# Side-chain chemistry at a nanobody interface with a STAS domain

The target was a bacterial STAS domain-containing protein, possibly represented here by a single domain.

Target sequence: MPEFSVTTEIRDQPRVVIVRTVGYIDDHAGEKIKKVVQALMEKGEKNFLFSFGGSPVINSTGIACLLEVCEEIGFSLQGKVAFCCLSKAIAEVFRMMGITSVYQIYDQEESALPGFSR

Starting nanobody: QVQLVESGGGLVQAGASLRLSCAASGSFGSFDDAIMGWYRQAPGKQRELVAAILASAGFTNYADSVKGRFTISRDRAKNMVYLQMNSLKPEDTAVYYCNFLDFSRSGPEESWGQGTQVTVSS

The site spanned two helical stretches, Ser60 to Glu71 and Ala89 to Met97, and nearby loop residues including Tyr24 and Val57 to Asn59. Numbering ran sequentially along each chain, without an antibody scheme. All structures were predicted, and every outcome reflected a model's scoring of the interface rather than a measurement.

## The hydrophobic patch and the Tyr24 edge

The first round changed isoleucine 35 to valine, leucine 54 to arginine and phenylalanine 59 to methionine, and badly underperformed the starting design in silico. The original side chains had covered target Ile63, Leu67, Val93, Met96 and Met97. Charge probably suited this greasy patch poorly, but the variant could not be placed reliably, and no single swap could be blamed.

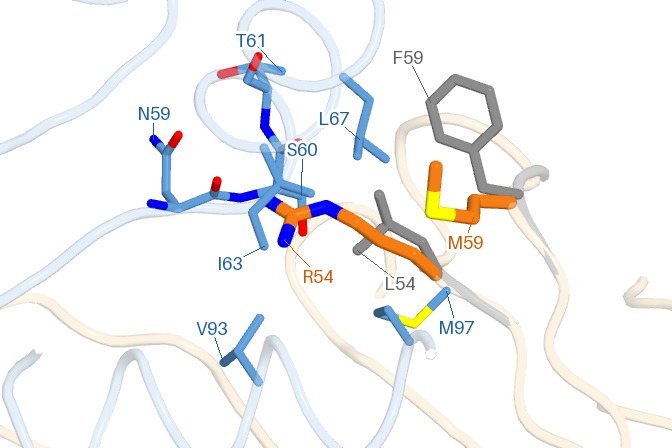
Leucine 54 to arginine and phenylalanine 59 to methionine, overlaid on the earlier pose near target Ile63, Leu67 and Met97, with old side chains gray, new ones orange and target residues blue. Only one of the repeated predictions is pictured each time, with dashes for its possible hydrogen bonds; the discussion ignores those that don't recur across predictions.

Round two, leucine 54 to valine with arginine 105 to serine, gave a far poorer predicted binder, again without a dependable pose. Binder Arg105 had only grazed target Val57, so shortening the well-packed Leu54 was the likelier cause.

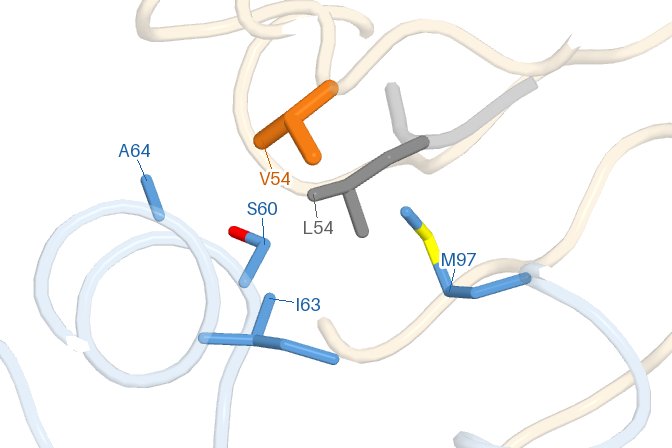
Leucine 54 to valine beside target Ser60, Ile63 and Met97.

Round three changed phenylalanine 103 to proline, serine 104 to threonine and arginine 105 to tyrosine in CDR3. It outperformed the start in silico and became the current lead. Proline gave up phenylalanine's contacts with target Ser60, Ile63 and Val93, kept Ile58 and Asn59, and formed a backbone hydrogen bond to Tyr24. The new tyrosine also lay against target Tyr24, while the threonine made only faint contact. In CDR1, binder Asp33 gained hydrogen bonds to target Asn59 and Ser60, suggesting that the three swaps together let neighbouring loops settle more closely.

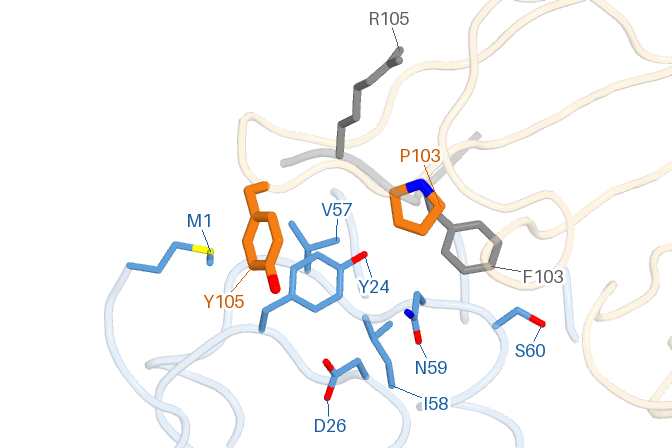
Phenylalanine 103 to proline and arginine 105 to tyrosine near target Tyr24, Ile58 and Asn59.

## Around the target's Ser60

In round four, alanine 55 to glutamate and serine 56 to tyrosine proved markedly inferior to the current lead by the score. Both original residues had hydrogen-bonded to target Ser60, the serine several times over. Only one backbone bond survived, and binder Ile35 lost target Ile63 and Met97. The larger side chains probably crowded a close polar fit.

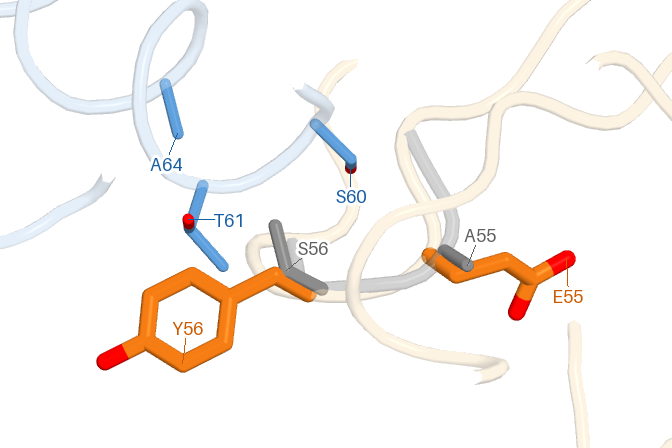
Alanine 55 to glutamate and serine 56 to tyrosine beside target Ser60 and Thr61.

Alanine 55 to lysine and threonine 60 to leucine, in round five, also underperformed heavily in silico. The leucine, like the threonine, scarcely reached target Met97. The lysine rested on target Thr61, but binder positions 34, 55 and 56 all lost backbone bonds to target Ser60. Since both charges had fared badly at 55, size seemed the more plausible problem.

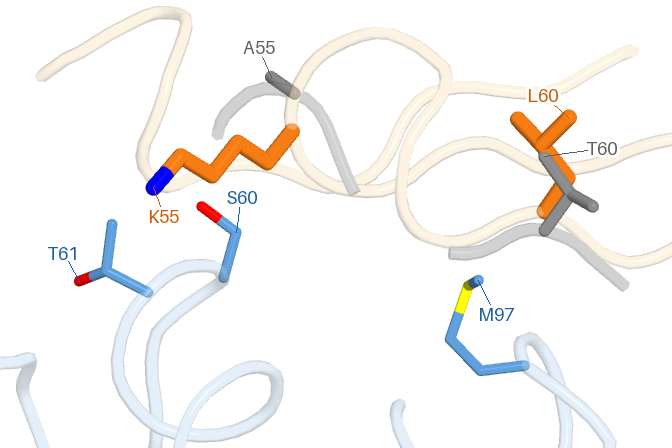
Alanine 55 to lysine and threonine 60 to leucine near target Ser60, Thr61 and Met97.

Round six combined alanine 34 to threonine, leucine 54 to threonine and asparagine 61 to arginine, yielding a much poorer predicted binder. The original residues had supplied, respectively, a backbone bond to target Ser60, packing on Ile63 and Met97, and a bond to the Met96 backbone. No trustworthy pose emerged to show which mattered most.

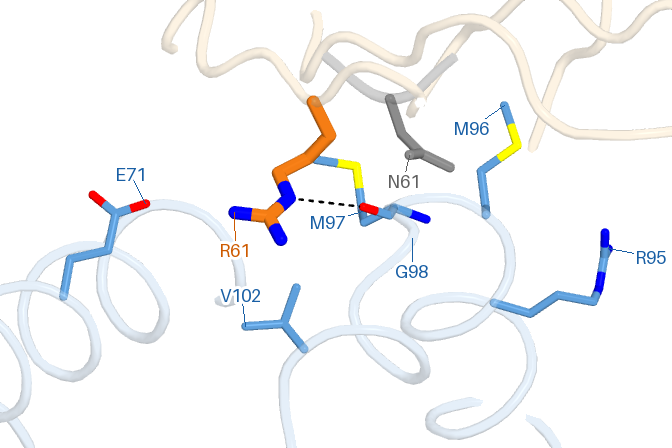
Asparagine 61 to arginine near target Met96, Met97 and Gly98.

Round seven brought alanine 34 to lysine, alanine 52 to isoleucine and tyrosine 105 to tryptophan, and was far inferior by the score. The tryptophan spread beyond target Tyr24 to Asp26, Val57 and their neighbours, and position 52 moved from target Met96 to Met97. However, the pose shifted, and binder positions 33 and 34 lost their bonds to target Asn59 and Ser60. Extra contact at the edge apparently could not offset disruption at the centre.

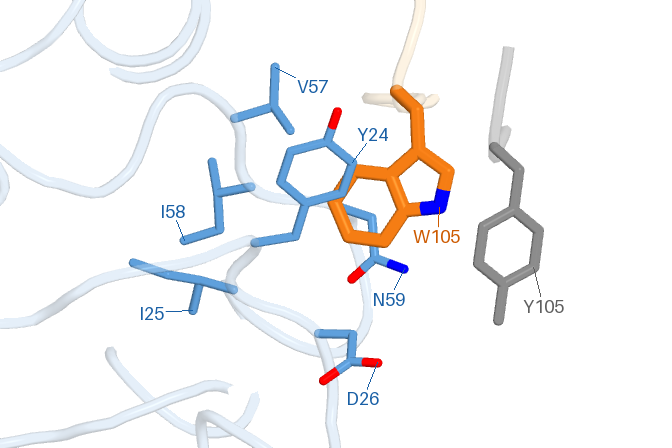
Tyrosine 105 to tryptophan near target Tyr24, Asp26 and Val57, with the old binder overlaid on the new pose.

## The flanks at Tyr24 and Leu67

With isoleucine 53 to leucine and tyrosine 105 to glutamine, round eight underperformed severely in silico and had no credible pose. Binder Tyr105 had lain on target Tyr24, whereas Ile53 had hardly met Met97. These modest contacts did not explain so large a drop.

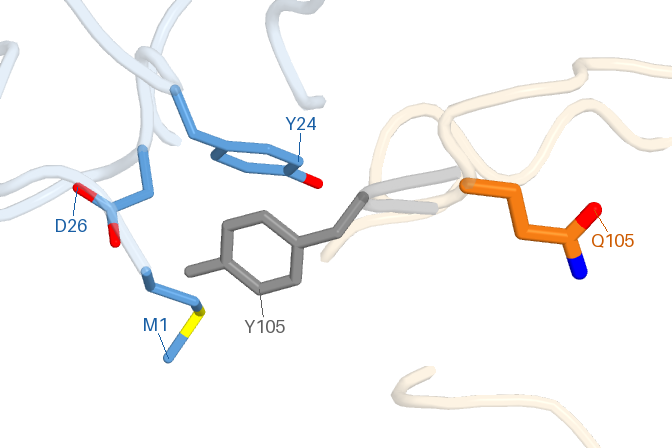
Tyrosine 105 to glutamine, overlaid on the earlier pose near target Tyr24 and Asp26.

Round nine changed phenylalanine 59 to leucine, proline 103 to aspartate and tyrosine 105 to leucine, producing a far poorer predicted binder. Both flanks loosened. Position 59 went from packing on target Ala64 and Leu67 to glancing contacts, and position 105 left Tyr24. The aspartate lost proline's bond to target Tyr24 and its packing on Ile58 and Asn59, perhaps because a carboxylate is costly to bury.

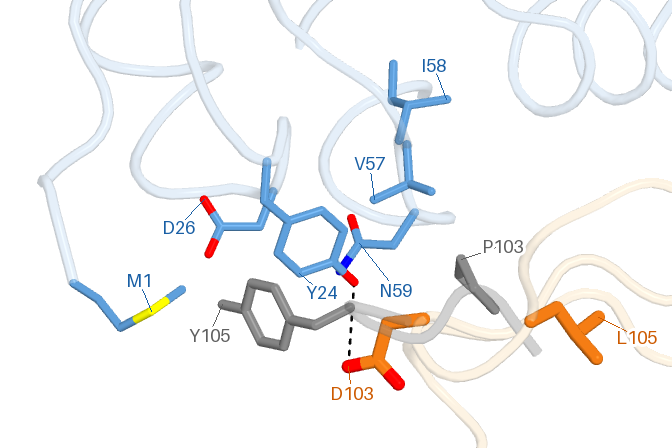
Proline 103 to aspartate and tyrosine 105 to leucine near target Tyr24, Val57 and Ile58.

In round ten, isoleucine 35 to valine with phenylalanine 59 to leucine was inferior by the score. Valine kept target Val93, Met96 and Met97 but no longer reached Ser60 or Ile63, and leucine again only skimmed Leu67. Binder Ser56 also lost part of its hold on target Ser60. Both replacements stayed hydrophobic, which suggested that reach mattered too.

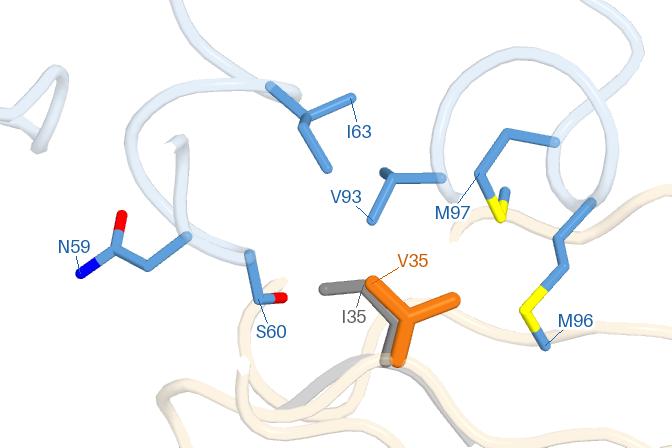
Isoleucine 35 to valine among target Ile63, Val93 and Met97.

Round eleven paired leucine 54 to valine with threonine 104 to histidine and underperformed by a wide margin in silico. The histidine made firmer contact with target Tyr24, but neighbouring binder Pro103 lost its bond to that residue. Valine fell short of target Ala64, and binder Ile35 slipped off Ile63. Either swap could have loosened the fit.

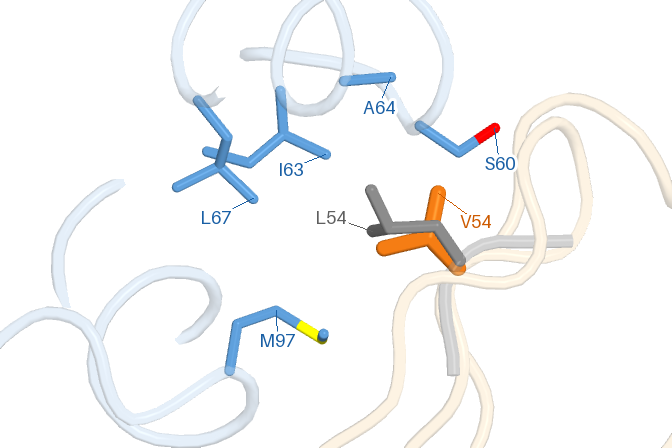
Leucine 54 to valine beside target Ile63, Ala64 and Met97.

Phenylalanine 59 to arginine and tyrosine 105 to proline, in round twelve, gave a better predicted binder, which became the current lead. Arginine gave up target Ala64 but still lay along Leu67, and added a salt bridge to Glu71. Its long aliphatic stem and charged tip suited this boundary between greasy and acidic surface. Proline only brushed target Tyr24, so the bridge was the more visible explanation, although proline might also have stiffened CDR3.

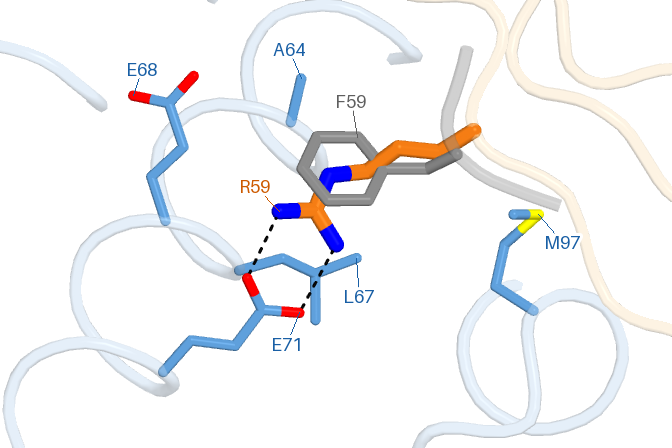
Phenylalanine 59 to arginine beside target Leu67 and Glu71.

## The Asn59 loop and the Met96 helix

Round thirteen, alanine 34 to aspartate with isoleucine 53 to leucine, was greatly inferior by the score. Position 34 lost its backbone bond to target Ser60, binder Asp33 let go of Asn59, and position 53 lost its faint contact with Met97. As with the earlier lysine, there seemed to be little room at 34, though Leu53 had also appeared in a poorly ranked variant.

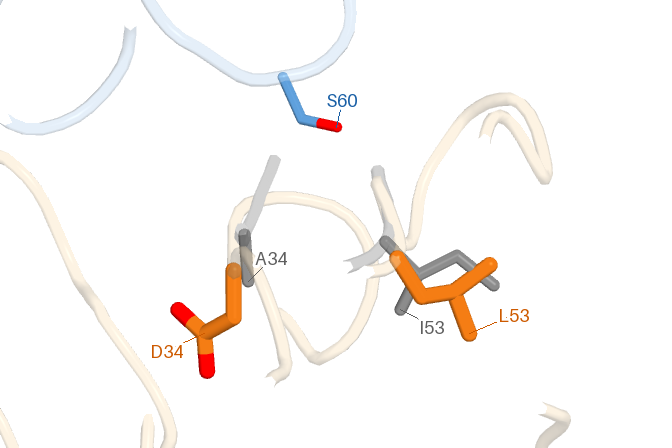
Alanine 34 to aspartate and isoleucine 53 to leucine, with target Ser60 drawn.

Serine 30 to glycine and proline 103 to leucine left round fourteen roughly level in silico, and neither was kept. Position 30 made no lasting contact with either residue. Leucine preserved the bond to target Tyr24 and the packing on Ile58 and Asn59, and added Val93, with small losses elsewhere. Proline's ring thus appeared dispensable if another compact nonpolar residue took its place.

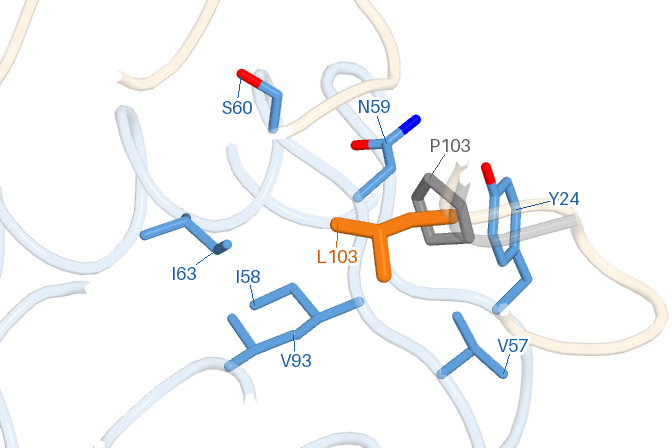
Proline 103 to leucine near target Tyr24, Ile58, Asn59 and Val93.

Round fifteen changed aspartate 33 to asparagine and proline 108 to isoleucine. It was superior by the score and became the current lead. Asparagine retained the bonds to target Asn59 and Ser60, so these did not require a charge. Isoleucine kept target Ala89 and extended to Val57. Binder Tyr39 also gained a hydrogen bond to target Arg95, while binder Leu101 and Pro105 settled on target Met96 and Tyr24. Broader packing or removal of the charge could have been responsible.

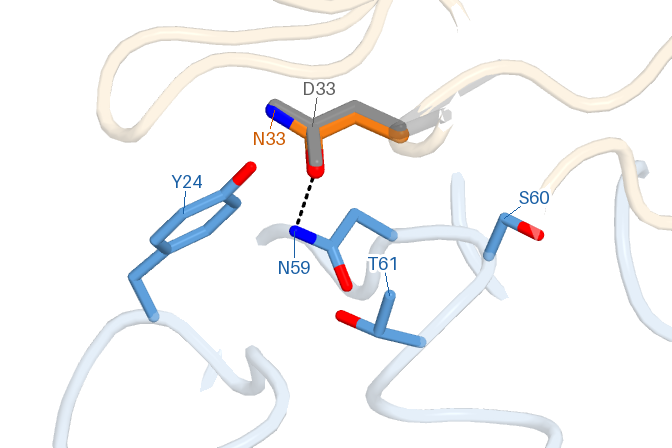
Aspartate 33 to asparagine beside target Asn59 and Ser60.

In round sixteen, alanine 57 to serine with asparagine 61 to leucine made a poorer predicted binder. Position 57 remained marginal against target Ala64. Leucine packed on target Met97 and Gly98 but, lacking an amide, could not bond to the Met96 backbone, and binder Tyr39 lost its bond to Arg95. The lost polar contacts probably outweighed the added packing.

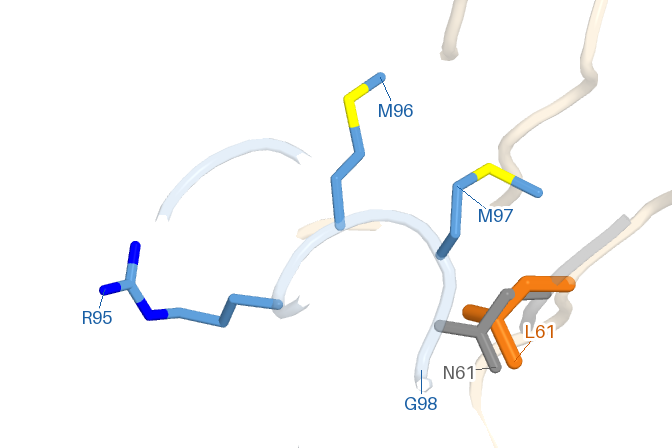
Asparagine 61 to leucine near target Met96, Met97 and Gly98.

Round seventeen introduced asparagine 33 to glutamine, alanine 52 to leucine and leucine 101 to tryptophan, and underperformed sharply in silico. The leucine and tryptophan widened their coverage around target Met96, adding Met97, Glu92 and Val93 between them. Yet the longer glutamine missed the bond to target Asn59, binder Ile35 lost Asn59 and Met97, and the bond to target Arg95 disappeared. The combined bulk may have displaced better-fitting contacts.

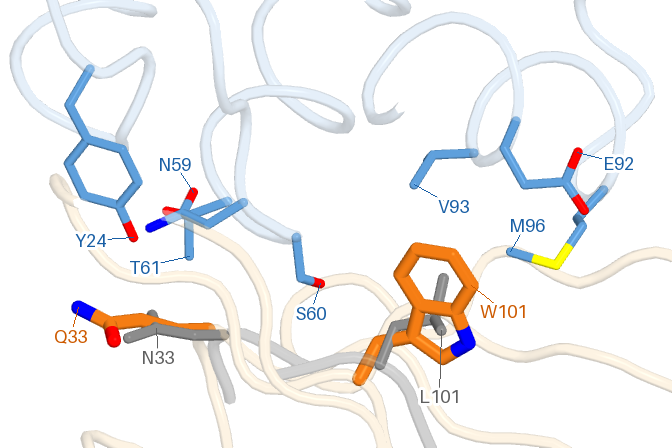
Asparagine 33 to glutamine and leucine 101 to tryptophan near target Asn59, Glu92 and Met96.

## What the predictions favored

The best design came from round fifteen and carried Asn33, Arg59, Pro103, Thr104, Pro105 and Ile108. It far outperformed the start in silico, with a confidently predicted interface.

Final nanobody: QVQLVESGGGLVQAGASLRLSCAASGSFGSFDNAIMGWYRQAPGKQRELVAAILASAGRTNYADSVKGRFTISRDRAKNMVYLQMNSLKPEDTAVYYCNFLDPTPSGIEESWGQGTQVTVSS

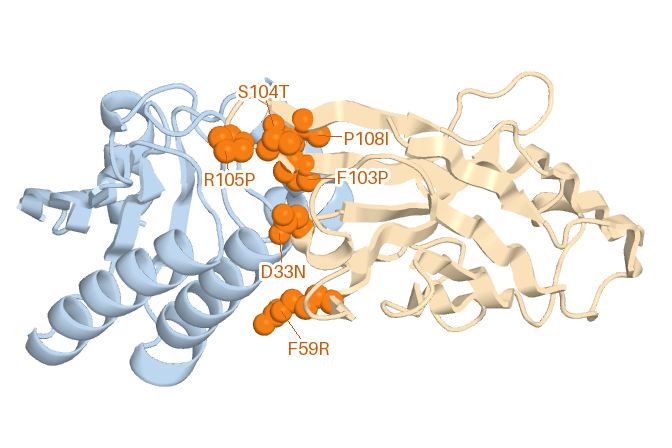
The final complex, with the target pale blue, the binder pale orange and side chains differing from the start as orange spheres.

Because swaps always came in groups, individual preferences remained inferences. The predictions favored small binder residues, Ala34, Ala55 and Ser56, hydrogen-bonding around target Ser60, with a short polar residue at 33 engaging target Asn59. They favored full-length aliphatic side chains, binder Ile35 and Leu54, over target Ile63 and Met97. Binder Leu49, Ala52 and Leu101 covered target Met96, while binder Asn61 bonded to its backbone.

On the flanks, the favored binder residues were arginine at 59, spanning target Leu67 and Glu71, proline or leucine at 103, bonded to target Tyr24, and isoleucine at 108, against target Val57 and Ala89. The predictions argued against enlarging binder positions 34, 52, 55 and 56, shortening 35 or 54, placing charge at 54 or 103, and trading the central hydrogen bonds for extra bulk.